Q: Let's start with the two sequences. The target is the polyhydroxyalkanoic acid system protein from Betaproteobacteria, possibly one domain of it: MFRNLRRTRCKPGGTVSHISIKRPHHTTQTEARKVADKVAAKLGKDYDLRSEWEGEVLSFTRSGVNGTLTVTAKELQIDIKLGLLMAAFKGPIQGAIENNLEQLIKPAVATKKPAAKARK
The binder is a nanobody, and this is the starting design: QVQLQESGGGLVQAGGSLRLSCAASERLSSYASFGWFRQGPGKEREFAAAILWGGGSTYYADSVKGRFTISRDNDKNTVYLQMNSLKPDDTAVYYCAAEDYDINDYGDIENEATYWGQGTQVTVSS

Computed backbone of the complex, before any changes:
């Protein structure tokens, strides 16, 4: 029965879960980088993710998480791989990222209604 | 290598409560995560609850939110699942799982190990 504390491997892009977000932004690269820092602060506080910049790429790491956020002049590209247990947090993590990206992806005309996209 | 041992399962009437325990054989790092999964008759294994060891953040499946509470005891290297207001649909084998590696061990998510217990049966009768 118990050979059984088996290691289960998680693989990128297909093992358990991933978050992939590409969003144009309508601001400067400097302001987009500030938003990326807000995302990192939120994820670090809520999920114990360590983050650091390496060039234009912000990396996120912890057990069960390996991800990047790349800031260009015109868009943000976010790719986060999640292991089995951290996949349970996929929705909250994705929501936190999207909430912090809204000021960068808003249309030029302000939308006044935060349609509660309550999935809850 | 970490071994996980569940206990606390059993037979209970609907509306009742049980507390599951999962003891880890080794101290786990502050970057560890623990969770409970369950597999009911004829169903696929599904997530129930998770806790991040260091910060203590928790997350629950919608089907158990408000009724189940995951918690930890660092001194005993143990994770608990308090299950209240049990329903027949909660009948399942409950599995404890953990993911842990020291950040300095060079693991990546493709090579990260998940540790599983052998499961404990919970049966909720009407």
């Amino acid at each position: 029965m118990f050979r059984n504390l088996r290691r289960t491997r998680c693989k990128p892009g297909g093992t358990v879960s991933h978050i992939s977000i590409k969003r144009p932004h309508h601001t400067t690269q400097t302001e987009a980088r500030k938003v990326a820092d807000k995302v990192a602060a939120k994820l670090g506080k809520d999920y114990d993710l360590r983050s650091e910049w390496e060039g234009e790429v912000l990396s996120f790491t912890r057990s069960g998480v390996n991800g990047t956020l790349t800031v260009t002049a015109k868009e943000l590209q976010i790719d986060i791989k999640l292991g089995l247990l951290m996949a349970a947090f996929k929705g909250p993590i994705q929501g936190a990222i999207e909430n912090n990206l809204e000021q960068l992806i808003k249309p030029a005309v302000a939308t006044k209604k935060p349609a509660a996209k309550a999935r809850k | 290598q970490v071994q996980l041992q569940e206990s606390g399962g059993g037979l209970v009437q609907a509306g009742g409560s049980l507390r599951l325990s999962c003891a880890a054989s080794e101290r786990l790092s502050s970057y560890a995560s623990f969770g409970w999964f369950r597999q009911g008759p004829g169903k696929e294994r599904e997530f129930a609850a998770a806790i991040l060891w260091g910060g203590g953040s928790t997350y629950y499946a919608d089907s158990v939110k408000g009724r189940f509470t995951i918690s930890r005891d660092n001194d005993k290297n143990t994770v608990y699942l308090q299950m209240n207001s049990l329903k027949p649909d909660d009948t399942a084998v409950y599995y404890c799982a953990a993911e842990d590696y020291d950040i300095n061990d060079y693991g990546d998510i493709e090579n990260e190990a998940t540790y599983w217990g052998q499961g404990t049966q919970v049966t909720v009768s009407s």

A: Residues are numbered sequentially along each chain shown, so the nanobody's numbers don't follow an antibody scheme. Poses and binding effects alike are computed, not measured: plausible, but only predictions.

Q: What does the site look like?

A: It is mixed. Target Leu84, Leu85, Met86, Ala88, Phe89 and Pro92 form a greasy stretch. Around it lie polar and charged residues, including Asp46, Asp48, Arg62 and Ser63, and a strand with Cys10 and Lys11. In the starting model, binder Leu52 and Tyr59 from CDR2 meet the greasy part, Tyr31 and Ala32 from CDR1 make backbone hydrogen bonds to Arg62, and CDR3 spans Ser63 to Leu85.

Q: The first trial pairs two CDR3 substitutions: proline in place of Glu99 and arginine in place of Glu110. Glu99 packs on target Gly83, Leu84 and Leu85, and its side chain hydrogen-bonds to the backbone of Leu84 and Leu85. Glu110 only comes near Lys11 and Lys81. Does the pair strengthen the binding of the binder to the target?

A: No, binding is predicted to get much weaker, and the starting design remains the baseline. The model finds no dependable placement for either new residue. Proline has no carboxylate to replace Glu99's hydrogen bonds, which may be part of the reason, but the two effects can't be separated.

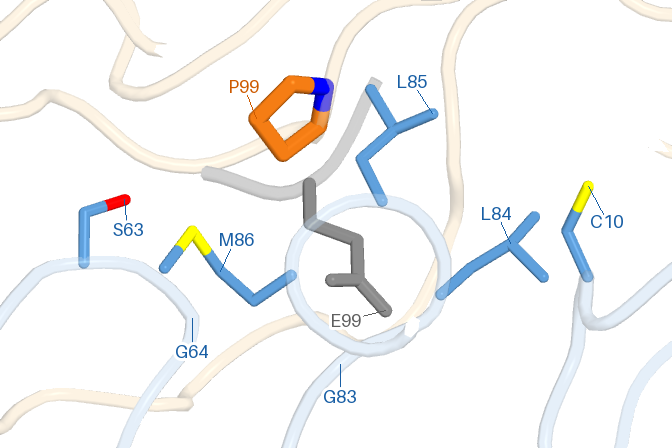
Close-up of proline in place of Glu99, near target Ser63, Gly83, Leu84 and Leu85; the old side chain is gray, the new one orange and the target's residues blue. Dashes in these pictures mark polar contacts in a single prediction; some don't hold up in repeat predictions, and the text doesn't count them.

Q: Next, asparagine in place of Leu52 in CDR2, with histidine in place of Tyr101 in CDR3. Leu52 packs on target Tyr47, Met86 and Phe89; Tyr101 packs on Ser63. Does this cost us anything in binding to the target?

A: Yes, a loss of binding is predicted, and the baseline stays. The pose shifts: Asn52 hydrogen-bonds to Arg62 instead of filling the greasy pocket, His101 makes a backbone hydrogen bond to Ser63, and Ala50 loses Phe89, though Ile109 gains Val65. Asparagine is probably too polar to replace leucine here; histidine's share is unknown.

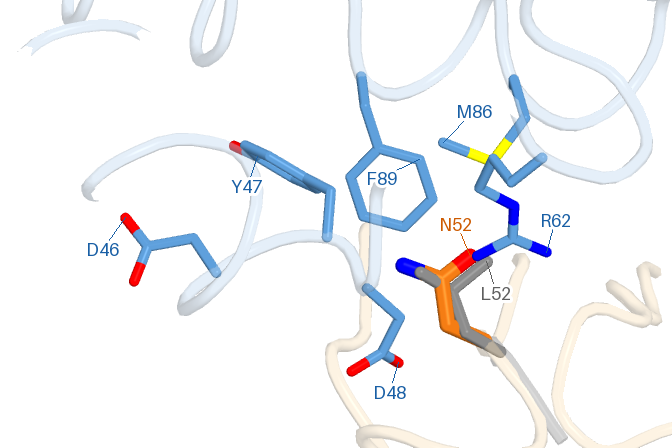
Close-up of asparagine in place of Leu52, with target Tyr47, Arg62, Met86 and Phe89.

Q: Now tryptophan in place of Glu99, plus valine in place of Ile109. Glu99 has the contacts already described; Ile109 packs on target Gly64, Lys81, Leu82 and Gly83. Is this pair a gain-of-affinity change?

A: No, it is predicted to reduce affinity sharply, so the baseline is unchanged. Neither new residue gets a trustworthy placement. Tryptophan is bulky and lacks glutamate's charge, a likely handicap, but this trial can't clear or blame Val109.

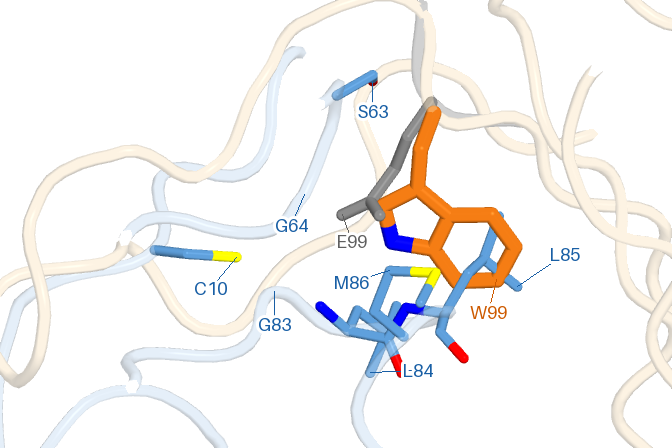
Close-up of tryptophan in place of Glu99, laid onto the earlier design's pose, with target Gly83, Leu84 and Leu85.

Q: A single substitution: isoleucine in place of Thr114, late in CDR3. Thr114 sits near target Arg6, Arg7, Thr8 and Leu84 without firm contact. Would the variant hurt the binder's grip on the target?

A: No, it is predicted to improve it, and this variant becomes the baseline. Ile114 packs on Gly13 and Leu84, and Ile109 also picks up Val65. The likely reason is that a larger, greasier side chain suits the neighborhood of Leu84 better than threonine does.

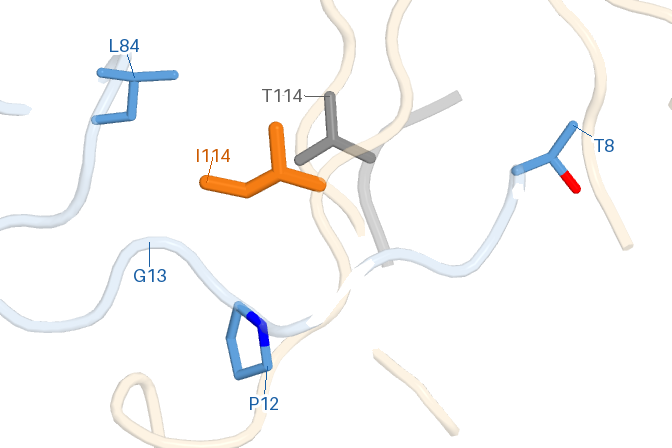
Close-up of isoleucine in place of Thr114, with target Thr8, Pro12, Gly13 and Leu84.

Q: On that baseline, phenylalanine in place of Tyr31 comes with serine in place of Asp100. Tyr31 packs on target Asp48 and Arg62 and makes a backbone hydrogen bond to Arg62; Asp100 lies near Ser63. Should I expect a boost in binding?

A: No, expect a steep decline, by prediction; the Ile114 design stays the baseline. The model has no reliable placement for either residue. The contacts don't explain the size of the drop: Tyr31's hydrogen bond comes from its backbone, not from the hydroxyl that phenylalanine lacks.

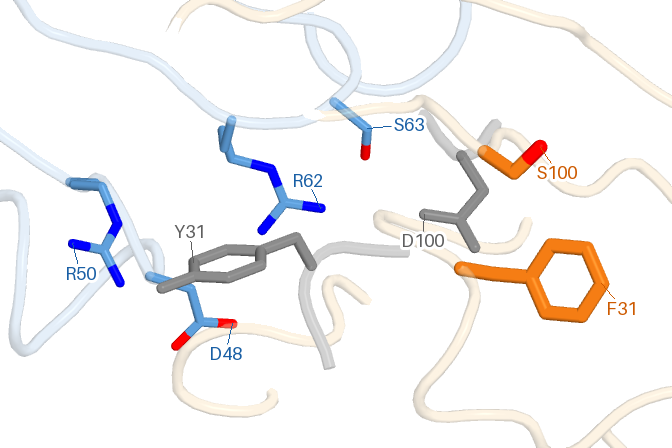
Close-up of phenylalanine in place of Tyr31 and serine in place of Asp100, laid onto the earlier design's pose, with target Asp48, Arg50, Arg62 and Ser63.

Q: Next, isoleucine in place of Gly54 in CDR2 and aspartate in place of Glu110. Gly54 is merely close to target Asp48, while Glu110 now hydrogen-bonds to Thr15. Would the two strengthen how the binder grips the target?

A: No, they are predicted to weaken the grip badly, and the baseline holds. Ile54 gains nothing firm, and Asp110 loses the bond to Thr15, perhaps because its side chain is shorter. Elsewhere, Tyr31 loses Asp48, Ala32 its backbone hydrogen bond to Arg62, and Leu52 its packing on Tyr47. Neither substitution can be singled out.

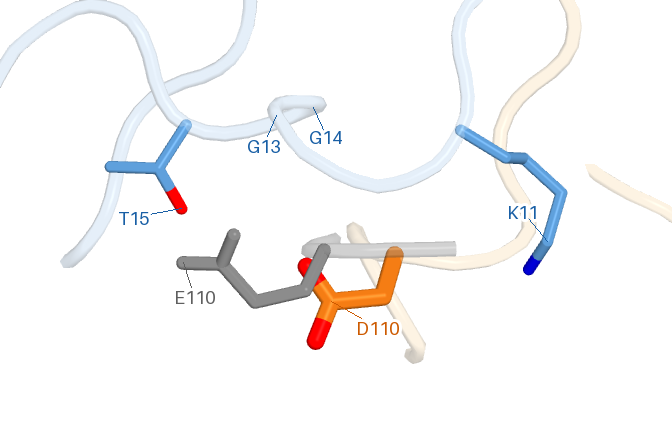
Close-up of aspartate in place of Glu110, with target Lys11, Gly13, Gly14 and Thr15.

Q: Histidine in place of Tyr101 returns, this time with threonine put back in place of Ile114. In the baseline, Tyr101's side chain hydrogen-bonds to the backbone of target Arg62 and packs on Arg62 and Ser63; Ile114 packs on Gly13 and Leu84. Does this strengthen binding?

A: No, binding is predicted to get weaker, and the baseline stays. His101 keeps only Ser63, and Thr114 is again just near Leu84. Undoing the helpful Ile114 probably accounts for part of the loss; how much histidine adds isn't isolated.

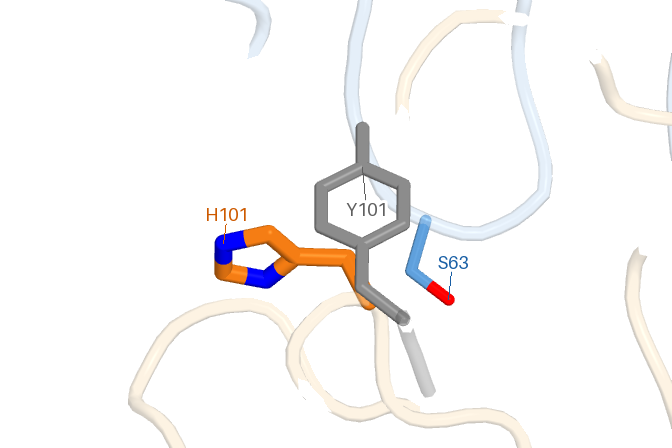
Close-up of histidine in place of Tyr101, the old binder laid onto the new pose, with target Ser63.

Q: Phenylalanine in place of Ala113, alone. Ala113 lies close to target Cys10 but makes no real contact. Does that cost us anything in binding?

A: Yes, some binding is predicted to be lost, so the baseline is kept. Phe113 finds no steady partner on the target. The added greasy bulk seems to earn nothing here, though the contacts don't show why it should do harm.

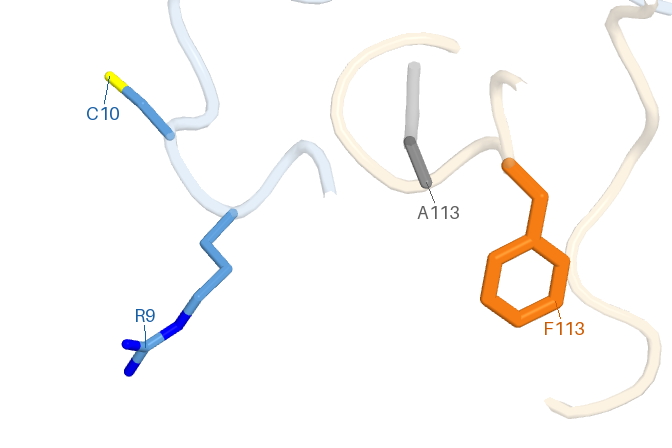
Close-up of phenylalanine in place of Ala113, with target Arg9 and Cys10.

Q: Valine in place of Glu99, together with methionine in place of Ala113. In this baseline Glu99 packs on target Gly64, Gly83 and Leu85, makes a backbone hydrogen bond to Ser63, and through its side chain bonds to the backbone of Leu84 and Leu85. Ala113 is just near Cys10. Is the pair a gain in affinity?

A: No, affinity is predicted to fall heavily, and the baseline stands. Neither residue is placed with confidence. Valine can't make glutamate's side-chain hydrogen bonds, a plausible reason, although Met113 may contribute.

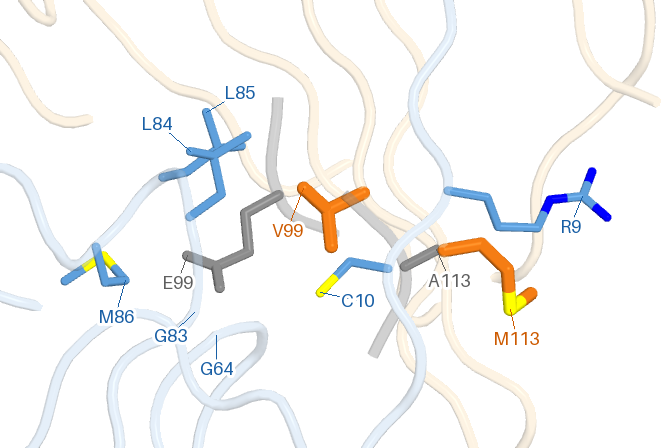
Close-up of valine in place of Glu99 and methionine in place of Ala113, with target Cys10, Gly64, Leu84 and Leu85.

Q: Lysine in place of Tyr31, by itself. Tyr31 packs on target Asp48 and Arg62, with its backbone hydrogen bond to Arg62. Would this variant hurt the binder's grip?

A: Yes, it is predicted to weaken binding, and the baseline stays. Lys31 gains a salt bridge with Asp48 and keeps the backbone bond, but no longer packs on Arg62, and Gly55 loses its backbone hydrogen bond to Asp48. Placing a positive charge near Arg62 may offset the new salt bridge.

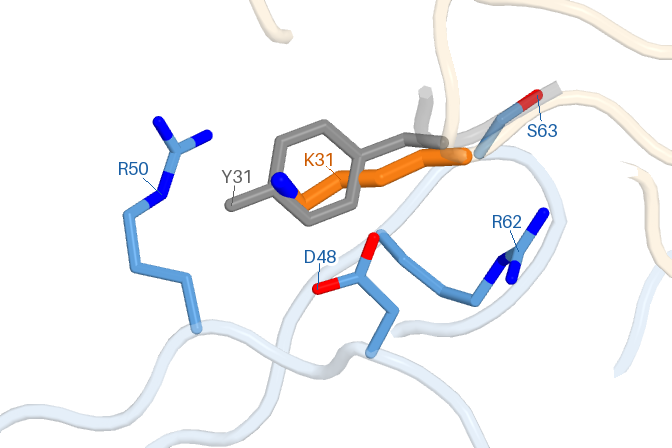
Close-up of lysine in place of Tyr31, with target Asp48, Arg50, Arg62 and Ser63.

Q: Arginine in place of Tyr31, then, with valine in place of Ile109. Tyr31's contacts are as before; Ile109 packs on target Gly64, Val65, Asn66, Lys81 and Leu82. Should I expect a boost?

A: No, expect a decline, on the model's evidence; the baseline is unchanged. Arg31 keeps just its backbone hydrogen bond to Arg62, and Val109 only grazes Lys11. Gly107 loses a backbone bond to Asn66, while Tyr101 gains one to Ser63. Like lysine, arginine brings positive charge close to Arg62, a possible cause, but Val109 changes too.

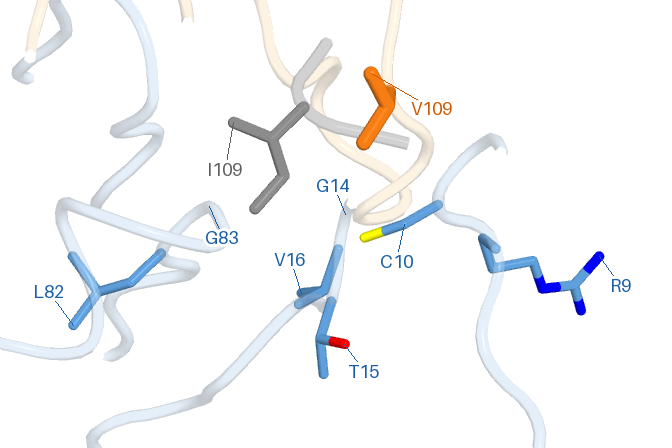
Close-up of valine in place of Ile109, with target Cys10, Thr15, Leu82 and Gly83.

Q: Proline in place of Gly54, with leucine in place of Tyr101. Gly54 is near target Asp48; Tyr101 packs on Arg62 and Ser63, and its side chain bonds to the backbone of Arg62. Would this strengthen the grip?

A: No, the grip is predicted to weaken greatly, and the baseline remains. Neither residue has a dependable position in the model. Leucine has no polar group to replace tyrosine's hydrogen bond, which may matter, but Pro54 could be equally responsible.

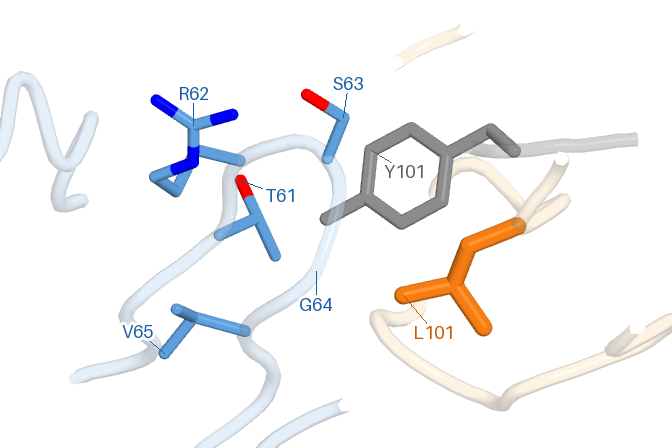
Close-up of leucine in place of Tyr101, with target Arg62, Ser63, Gly64 and Val65.

Q: Two CDR1 substitutions: leucine in place of Tyr31 and tryptophan in place of Ser33. Tyr31 is as described; Ser33 hydrogen-bonds to target Arg62 and packs on Leu85. Does the pair strengthen binding?

A: No, binding is predicted to become much weaker, so the baseline stays. The pose shifts. Leu31 makes a backbone hydrogen bond to Ser63, and Trp33 packs on Leu85 and Met86 and bonds to the backbone of Ser63. Tyr101 gains Gly64, but Ala32 loses its bond to Arg62, Leu52 loses Met86, and Gly55 loses Asp48. Tryptophan's size may force the shift.

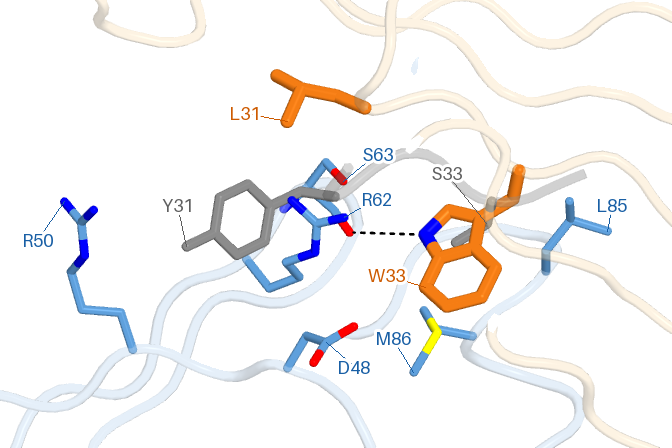
Close-up of tryptophan in place of Ser33 and leucine in place of Tyr31, with target Arg62, Ser63, Leu85 and Met86.

Q: Glutamine in place of Tyr59 in CDR2, with phenylalanine in place of Ala113 once more. Tyr59 packs on target Ala88, Phe89 and Pro92; Ala113 is near Cys10. Is there a cost in binding?

A: No, a gain is predicted, and the double variant becomes the baseline. Gln59 still packs on all three residues, and Phe113 now packs on Cys10 and Lys11. Since Phe113 alone lost ground, Gln59 appears to help in its company. Gln59 alone is untested, and the contacts don't show why it should help.

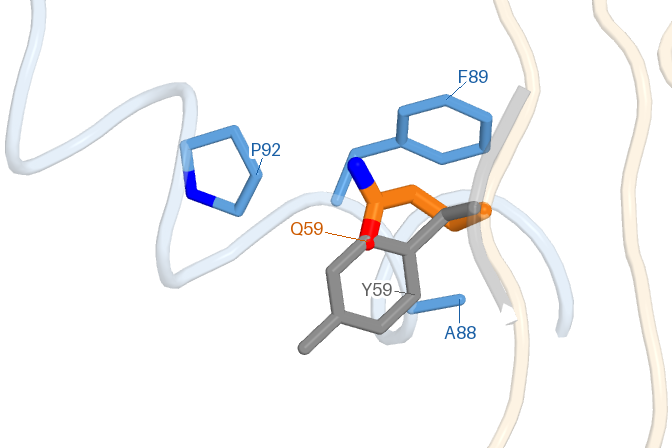
Close-up of glutamine in place of Tyr59, with target Ala88, Phe89 and Pro92.

Q: Leucine in place of Phe34 in CDR1, with valine in place of Ile109. Phe34 is only near target Leu85; Ile109 packs on Gly14, Gly64, Lys81, Leu82 and Gly83. Is this a gain-of-affinity pair?

A: Yes, affinity is predicted to improve, and the pair joins the baseline. Leu34 stays near Leu85, Val109 has no steady contact, and Gly107 loses its backbone bond to Asn66. Tyr101's side chain gains a hydrogen bond to the backbone of Ser63. On balance the contacts don't explain the gain, and neither substitution can claim it.

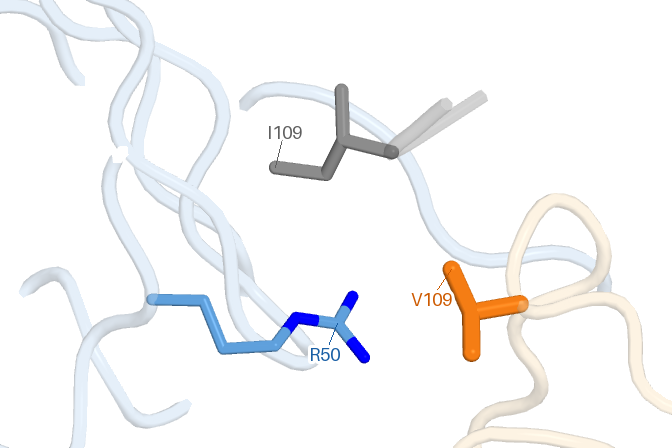
Close-up of valine in place of Ile109, the old binder laid onto the new pose, with target Arg50.

Q: Tyrosine in place of Leu52, alone. Leu52 packs on target Tyr47, Met86 and Phe89. Would it hurt the binder's grip?

A: Yes, it is predicted to weaken binding severely, and the baseline stays. Tyr52 gets no reliable placement. Tyrosine is larger than leucine and carries a polar hydroxyl, so it may not fit the space leucine fills.

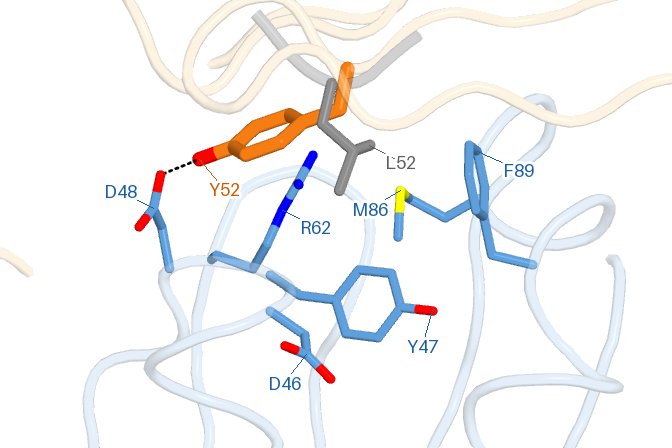
Close-up of tyrosine in place of Leu52, with target Tyr47, Asp48, Met86 and Phe89.

Q: With that the trials end. Which design is the overall best?

A: The one carrying Leu34, Gln59, Val109, Phe113 and Ile114. It is predicted to bind far better than the starting design, with a confidently modelled interface: QVQLQESGGGLVQAGGSLRLSCAASERLSSYASLGWFRQGPGKEREFAAAILWGGGSTQYADSVKGRFTISRDNDKNTVYLQMNSLKPDDTAVYYCAAEDYDINDYGDVENEFIYWGQGTQVTVSS

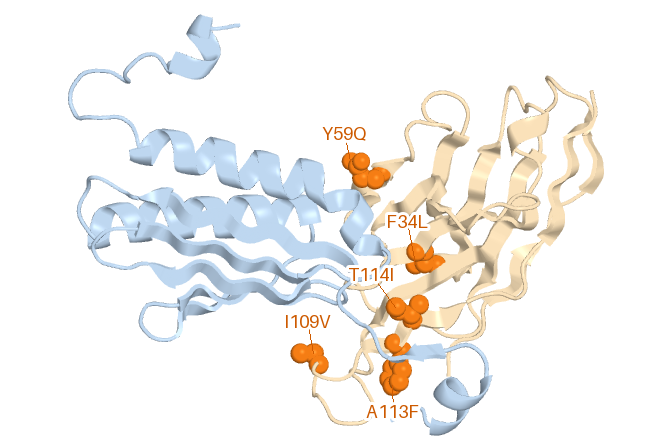
The whole final complex, target pale blue and binder pale orange, with the side chains that differ from the start as orange spheres.

Q: So what does this target want from a binder?

A: The predictions favor a mid-sized, greasy residue at binder position 52, against target Tyr47, Met86 and Phe89. Tyrosine alone fails badly there, and asparagine fails in a pair. They also favor isoleucine at 114, near Gly13 and Leu84, the one gain that a single substitution isolates.

Glu99 looks worth keeping for its side-chain hydrogen bonding at Leu84 and Leu85: proline, tryptophan and valine all accompany large losses, though always with a partner. Tyr31 is best left alone beside Asp48 and Arg62. Lysine weakens binding by itself, and phenylalanine, arginine and leucine do no better in pairs. Tyr101 also seems valuable at Arg62 and Ser63, with histidine and leucine tested only in losing pairs.

Other positions call for more caution. Gln59 can cover Ala88, Phe89 and Pro92, and Phe113 is favored only alongside it. Val109 appears in both losing and winning pairs, so that position looks tolerant. Avoid bulk at Ser33 and changes at Gly54 or Glu110, bearing in mind that each was tested only in combination.